Researcher: The target is a bacterial MarR-type helix-turn-helix protein: MSEPPPEPTSIGTWAKRYYYANRAAVEAVLRPHGLGSTQWAVLYELTTSGPTSQRDLGRVLHIERASLSGVVATLVRKGLVEQTPSETDQRQRLVMLTDAGRSVWKKLPDPFAEVRTVALEGVDAGEVATAIRVLERATAQVERHSFG

The starting minibinder is: SNEELEKLQEILEILFKLNKILFKMWQKAKAEGSPAVEEIDKIADIVEEMIEIVKQLKEKAMFSD

Backbone model:
């Protein structure tokens, strides 16, 4: 008795399902800390890259300018970041961590690492590497191809 | 449906504007040492929660197509 054949499009279906499940789990990990995933991502980028303009934050994080502006405002209200004029472009304001922001960051979990640990429990590292490679290659090939 | 996504986007834009207004009010209250800062914070937190909920609804609608 043969198993049903794998569906040719199941990679896209399962990639979408995992994205949604992962996103919900990350939010759940952060909820007790009073942060959303986008706020966490901003703090991460500022920790990694230092003071950064909102334009650059939006580009790096792939977030629309209006949405990012609200996230930054919330972080300012919470005392975790501050804005200062850029010396190289006075029309731009740099976002940077405050001392309180750095202190909070040290206490935060890495929600992506926590979710990844749960998601991949018992999964062979070679299988994980293969899945990543397939998704990266498939994505690049679709993006290069002129479907219209 | 596209109509649902458009309505959710409209709601999101309204919430972004409200968040911006609340931030300006917060800045003024903070600078003045006003106790209104606490109530403005509460309202702003609620608006942020609404923004996150609307974003989640939009994502589910887009990825459920």
């Amino acid at each position: 008795m043969s198993e049903p054949p794998p569906e040719p499009t199941s990679i896209g279906t399962w990639a979408k399902r995992y994205y949604y499940a992962n996103r919900a789990a990350v939010e759940a990990v952060l909820r007790p800390h009073g942060l959303g995933s986008t706020q966490w991502a901003v703090l991460y980028e500022l920790t990694t890259s230092g003071p950064t303009s909102q334009r650059d934050l939006g580009r790096v994080l792939h977030i629309e300018r209006a949405s990012l502006s609200g996230v930054v405002a919330t972080l300012v209200r919470k005392g975790l970041v501050e804005q200062t004029p850029s010396e190289t472009d006075q029309r731009q304001r740099l976002v940077m961590l405050t001392d309180a922001g750095r202190s909070v960051w040290k206490k935060l979990p890495d929600p992506f690492a926590e979710v990844r640990t749960v998601a991949l429990e018992g999964v062979d590292a070679g299988e994980v590497a293969t899945a990543i490679r397939v998704l990266e290659r498939a994505t690049a090939q679709v993006e290069r191809h002129s479907f219209g | 449906s596209n109509e649902e996504l458009e309505k959710l986007q409209e709601i999101l834009e309204i919430l972004f504007k409200l968040n911006k207004i609340l931030f300006k009010m917060w800045q003024k209250a903070k600078a003045e040492g006003s106790p209104a800062v606490e109530e403005i914070d509460k309202i702003a937190d609620i608006v942020e929660e609404m923004i996150e909920i609307v974003k989640q609804l939009k994502e589910k609608a887009m990825f459920s197509d």

Where is the site?

Modeller: It is mostly helical, spanning the target's K16 to Q39 and E64 to Q83. All structures and binding effects here are computed, not measured. The two-helix starting binder has no reliable pose, so it has no contacts to describe.

Researcher: What do binder substitutions E52Y and Q56P in helix 2 do, with W26F in helix 1 and D65H in the tail?

Modeller: The variant ranks worse than the start and also lacks a reliable pose. Proline may disrupt helix 2, but no contacts support an explanation.

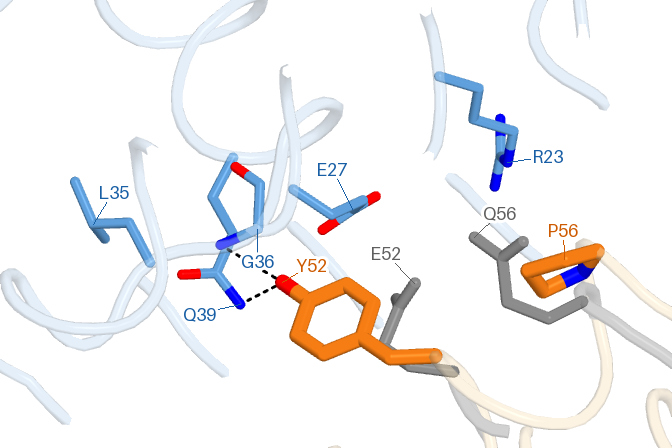
E52Y and Q56P with target R23, E27 and Q39; in close-ups, old side chains are gray, new ones orange and target residues blue. Each close-up shows one of several predicted models, with close polar atoms joined by dashes; the text follows the consensus of the predictions, so the two can differ.

Researcher: And F16W, F23Y and W26R in helix 1, with F63M in helix 2?

Modeller: This too ranks worse than the start. Its placement stays uncertain, leaving the cause unclear.

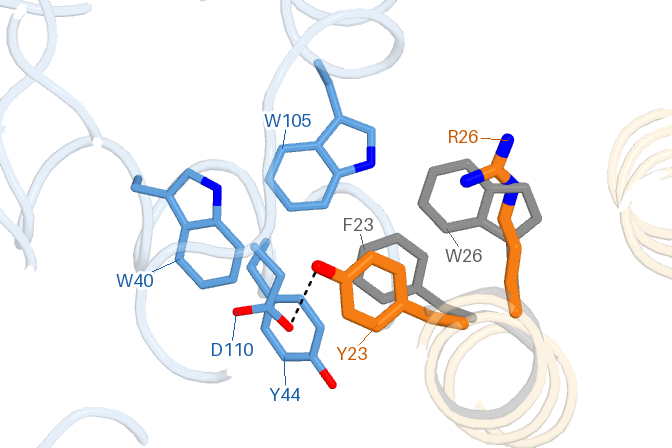
F23Y and W26R with target W40, Y44, W105 and D110.

Researcher: What about W26D, A44W and S64Q?

Modeller: Moving tryptophan from helix 1 to helix 2, with this change in the tail, ranks worse. Again there is no dependable interface to interpret.

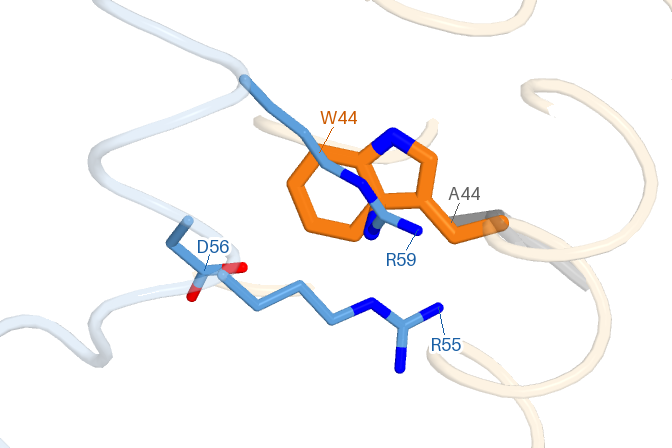
A44W with target R55, D56 and R59.

Researcher: How do F16Y, F23L, E59Y and F63M fare?

Modeller: They rank far better, and the variant becomes the incumbent, the design to beat. A definite pose appears. In helix 1, Y16 lies against target S67, G70 and V71, and L23 against target A73, V76 and R77. In helix 2, Y59 covers target Y20, R23, A24 and E27, while M63 meets target Y20 and A21. Rings and flexible nonpolar chains plausibly suit these patches, whose small residues let them approach closely, but no substitution earns the credit alone.

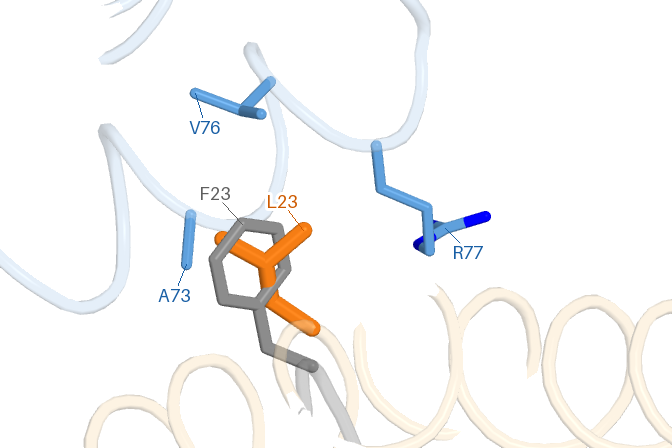
F23L with target A73, V76 and R77.

Researcher: From there, what about K55H, Q56Y, Y59E and D65E?

Modeller: K55 and D65 form salt bridges with target E27 and R17, Y59 covers its patch, and Q56 grazes target A24, E27 and R31. The variant ranks far worse. The pose is lost, perhaps because a ring and a positive charge give way to an acid and a mostly neutral histidine near target E27.

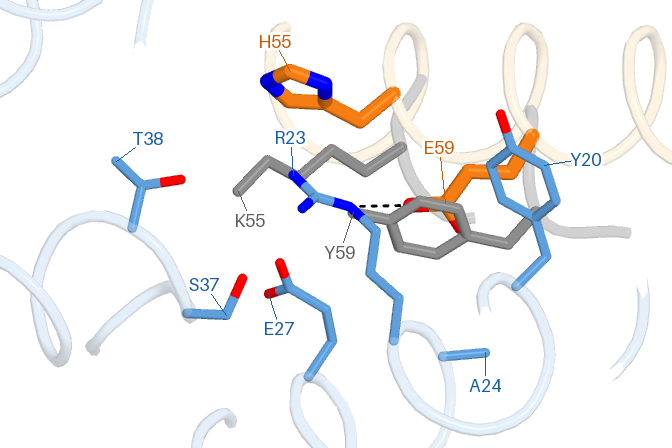
Y59E and K55H with target Y20, R23, A24 and E27.

Researcher: And E13M, L23I, E48Q and E52F?

Modeller: E13 sits near the like-charged target E64, and L23 rests on target A73, V76 and R77. E48 hydrogen-bonds to target Q39 and T74, and E52 pairs with target R31. Together these rank far worse, with no settled pose. Any relief of repulsion is probably outweighed by losing the salt bridge or disturbing the other contacts.

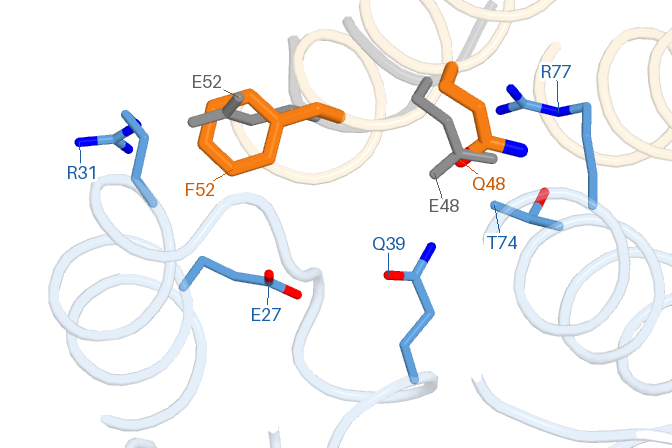
E48Q and E52F with target E27, R31, Q39, T74 and R77.

Researcher: What happens with L5I, D41N and M62G?

Modeller: L5 has no consistent contact, D41 forms a salt bridge with target R77, and M62 leans on target K16 and Y20. The result ranks far better and is the new incumbent. N41 hydrogen-bonds to target R77, I5 and G62 brush target K16 and Y20, and binder N2 gains a hydrogen bond to target K16. Removing methionine may let the start of helix 1 approach, though that is an inference from a combined change.

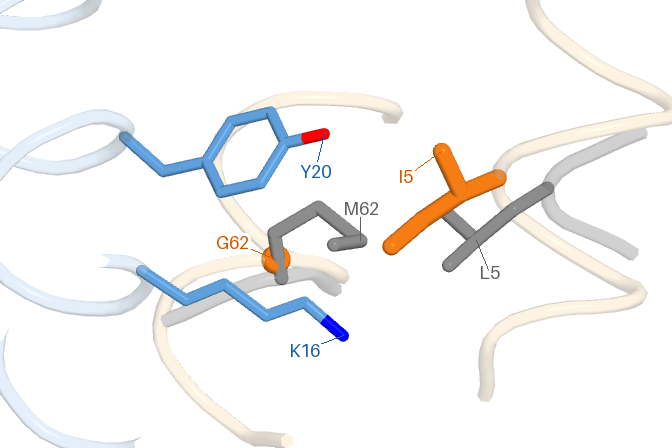
M62G and L5I with target K16 and Y20.

Researcher: How about N19Q, W26L and A44G?

Modeller: N19 hydrogen-bonds to target T74 and the backbone of target G70, while W26 and A44 flank target R77. This variant ranks far worse. Q19 keeps only the T74 bond, L26 still meets target R77, and G44 hardly reaches it. New polar contacts form with target S69 and R77, but Y16 leaves target V71, E48 loses its bond to target T74, and E52 stops packing against target R31. The longer glutamine may shift the interface.

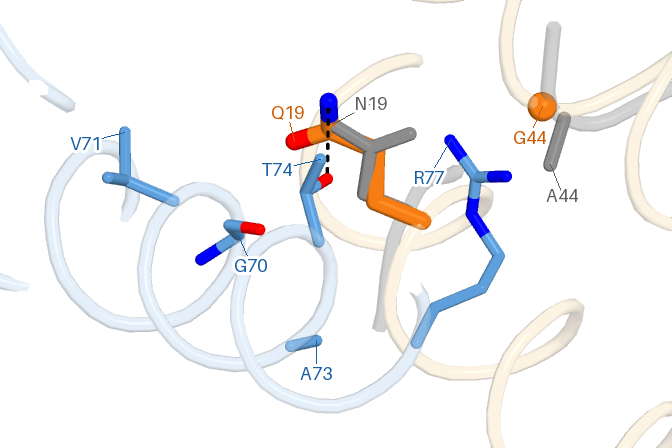
N19Q and A44G with target G70, A73, T74 and R77.

Researcher: And N19H, K55E and Y59D?

Modeller: These replace the amide at target G70 and T74, the partner of target E27, and the ring on target Y20. The combination ranks far worse, and its placement becomes unreliable. Two new acids near target E27 would be expected to repel it, and histidine may fit poorly where asparagine sits.

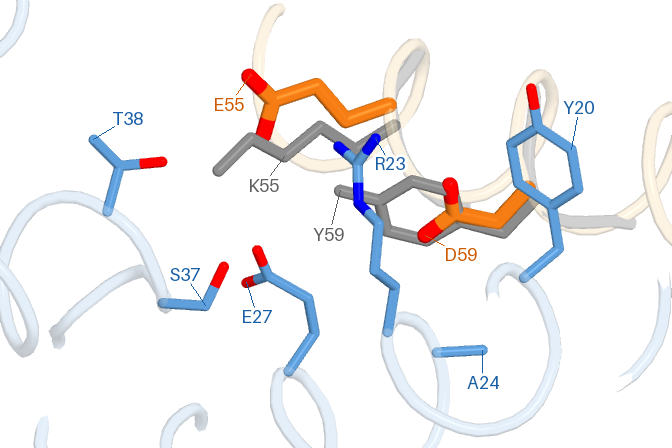
Y59D and K55E with target Y20, R23, A24 and E27.

Researcher: What do I5V, E48L and Y59R give?

Modeller: I5 skims target K16 and Y20, E48 bonds to target Q39 and T74, and Y59 spans target Y20 to E27. Here the design ranks far worse, without a clear pose. Leucine cannot make those hydrogen bonds, and arginine probably replaces the ring poorly beside target R23.

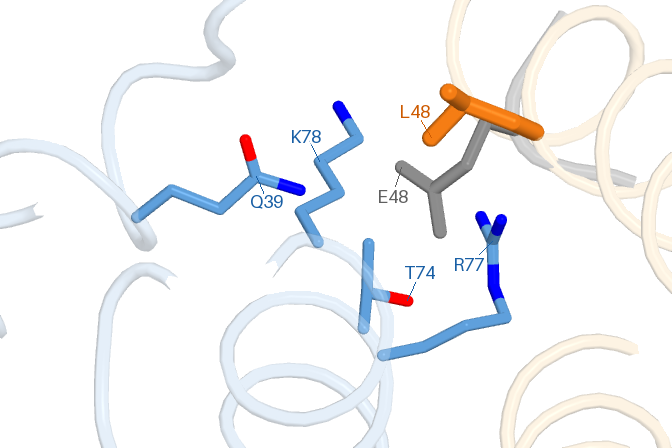
E48L with target Q39, T74, R77 and K78.

Researcher: What about K20E with W26L and A44G?

Modeller: Binder K20 rests on target S69, and W26 and A44 on target R77. This set ranks better and takes over as the incumbent. E20 hydrogen-bonds to target S69, L26 keeps the packing, and both G44 and N41 make backbone hydrogen bonds with target R77, although N19 loses its bond to target G70. Glycine may give the arginine room to reach the backbone. Since W26L and A44G also appear with N19Q, the opposite outcomes point to N19Q, K20E or both.

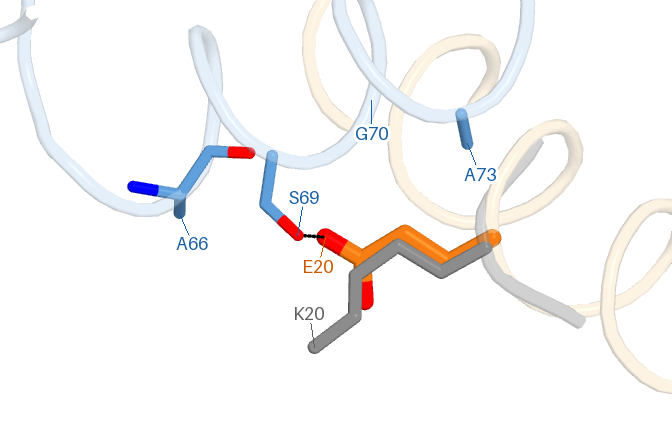
K20E with target A66, S69, G70 and A73.

Researcher: And L23I, E48K and Q56M?

Modeller: L23 sits on target A73, V76 and R77, E48 bonds to target Q39 and T74, and Q56 just reaches target R31. The variant ranks far worse and has no trustworthy pose. Lysine brings positive charge near target R77, and isoleucine, branched close to the backbone, may not fit leucine's space.

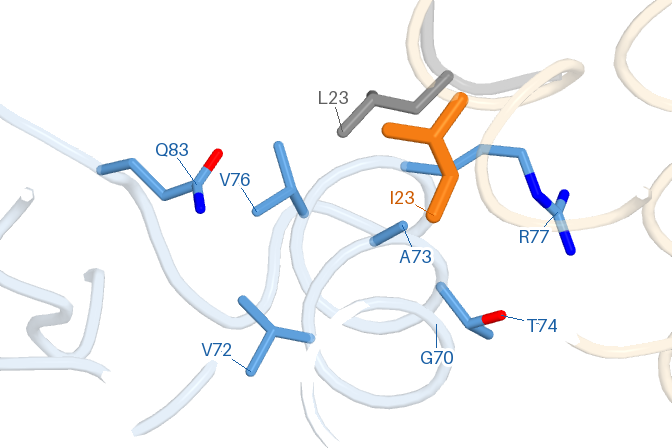
L23I with target A73, V76, R77 and Q83.

Researcher: How do Y16Q, N19H and M63F compare?

Modeller: Y16 covers target S67, G70 and V71, N19 bonds to target T74, and M63 touches target Y20 and A21. Changing all three ranks far worse. No stable placement remains, possibly because helix 1 loses both its ring and its compact amide against target G70.

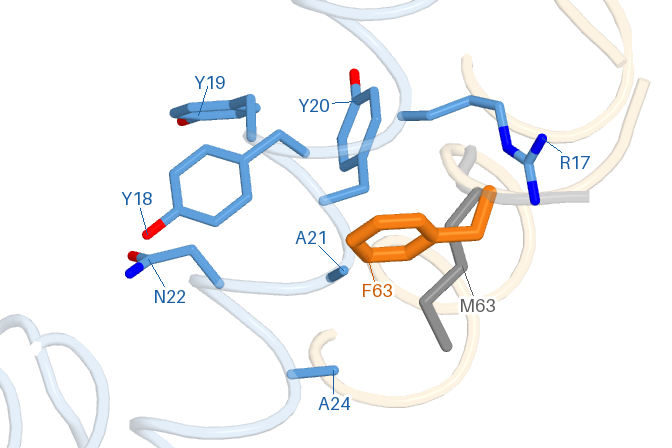
M63F with target R17, Y20, A21 and A24.

Researcher: What about I5D, D45S and Y59T?

Modeller: I5 and Y59 now both lie against target Y20, and D45 forms a salt bridge with target R77. Against the incumbent, this ranks far worse. The pose is again uncertain, plausibly because small polar residues strip the cover from target Y20 and remove a charge pair.

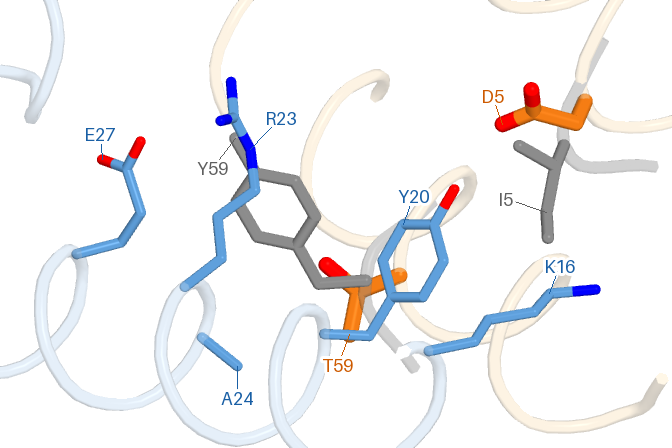
Y59T and I5D with target K16, Y20, R23, A24 and E27.

Researcher: And G44A, K55E and M63F?

Modeller: G44's backbone bonds to target R77, K55 pairs with target E27, and M63 meets target Y20 and A21. The variant ranks far worse. It keeps a pose, with F63 also reaching target R17 and A24, but E55 faces the like-charged target E27. A44 packs against target R77, and the backbone bonds from positions 41 and 44 disappear. These polar penalties probably outweigh the broader packing.

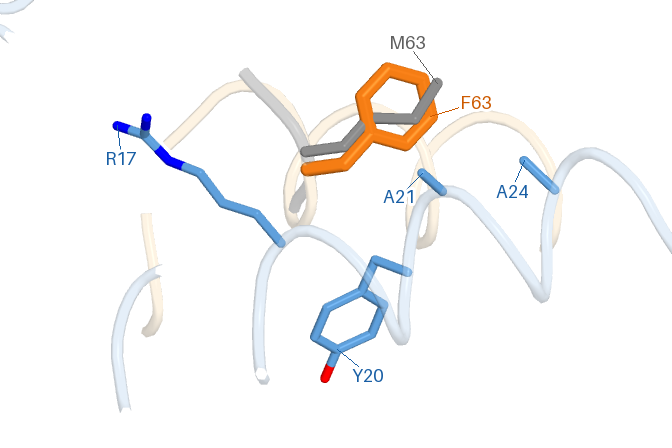
M63F with target R17, Y20, A21 and A24.

Researcher: What do K55H, K58I, G62M and D65E do?

Modeller: K55 holds its salt bridge with target E27, while K58, G62 and D65 make only glancing contacts among target K16, R17 and Y20. This ranks far worse. H55 hydrogen-bonds to target R23 and E27, I58 and M62 press on target Y20, and Q9 bonds to it. E48 trades its bond with target T74 for salt bridges with target R77 and K78. N2 loses target K16, and Y59 loses target R23. Added bulk may displace better contacts.

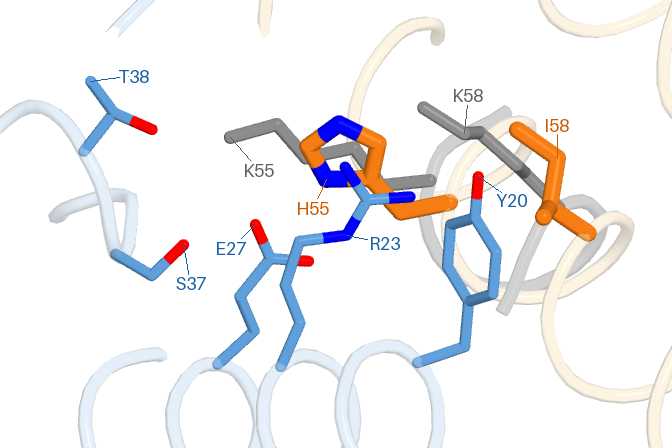
K55H and K58I with target Y20, R23 and E27.

Researcher: Which design comes out on top?

Modeller: The incumbent carrying L5I, F16Y, K20E, F23L, W26L, D41N, A44G, E59Y, M62G and F63M ranks far better than the start and has a confidently predicted interface. Its sequence is: SNEEIEKLQEILEILYKLNEILLKMLQKAKAEGSPAVEEINKIGDIVEEMIEIVKQLKYKAGMSD

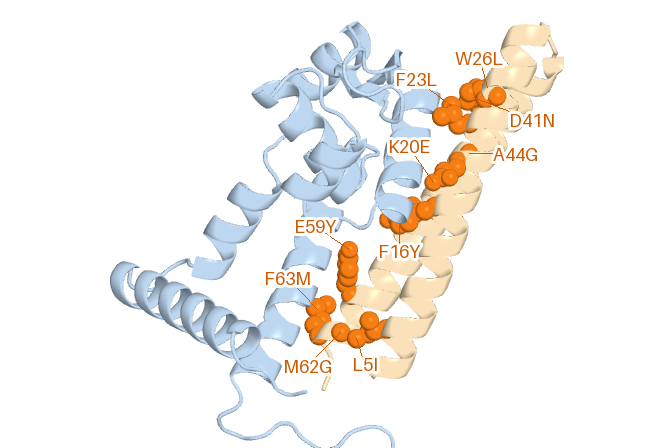
The final complex, with the target pale blue, the binder pale orange and side chains that differ from the start as orange spheres.

Researcher: What does this target want from a binder?

Modeller: Substitutions come in groups, so individual preferences are inferred. The predictions favor nonpolar cover on two patches: binder Y59, M63 and I5 around target Y20, and binder Y16 and L23 along target S67 to R77.

They also favor matched polar partners. Binder K55, E52 and D45 pair with target E27, R31 and R77. Binder N19 and E48 bond to target T74, E20 to target S69, and N2 to target K16. Binder N41, G44 and L26 accommodate target R77.

They disfavor variants that replace Y59, E48 or K55, enlarge N19, put isoleucine at 23, or restore bulk at 62. Extra contacts elsewhere do not appear to compensate for losing these arrangements.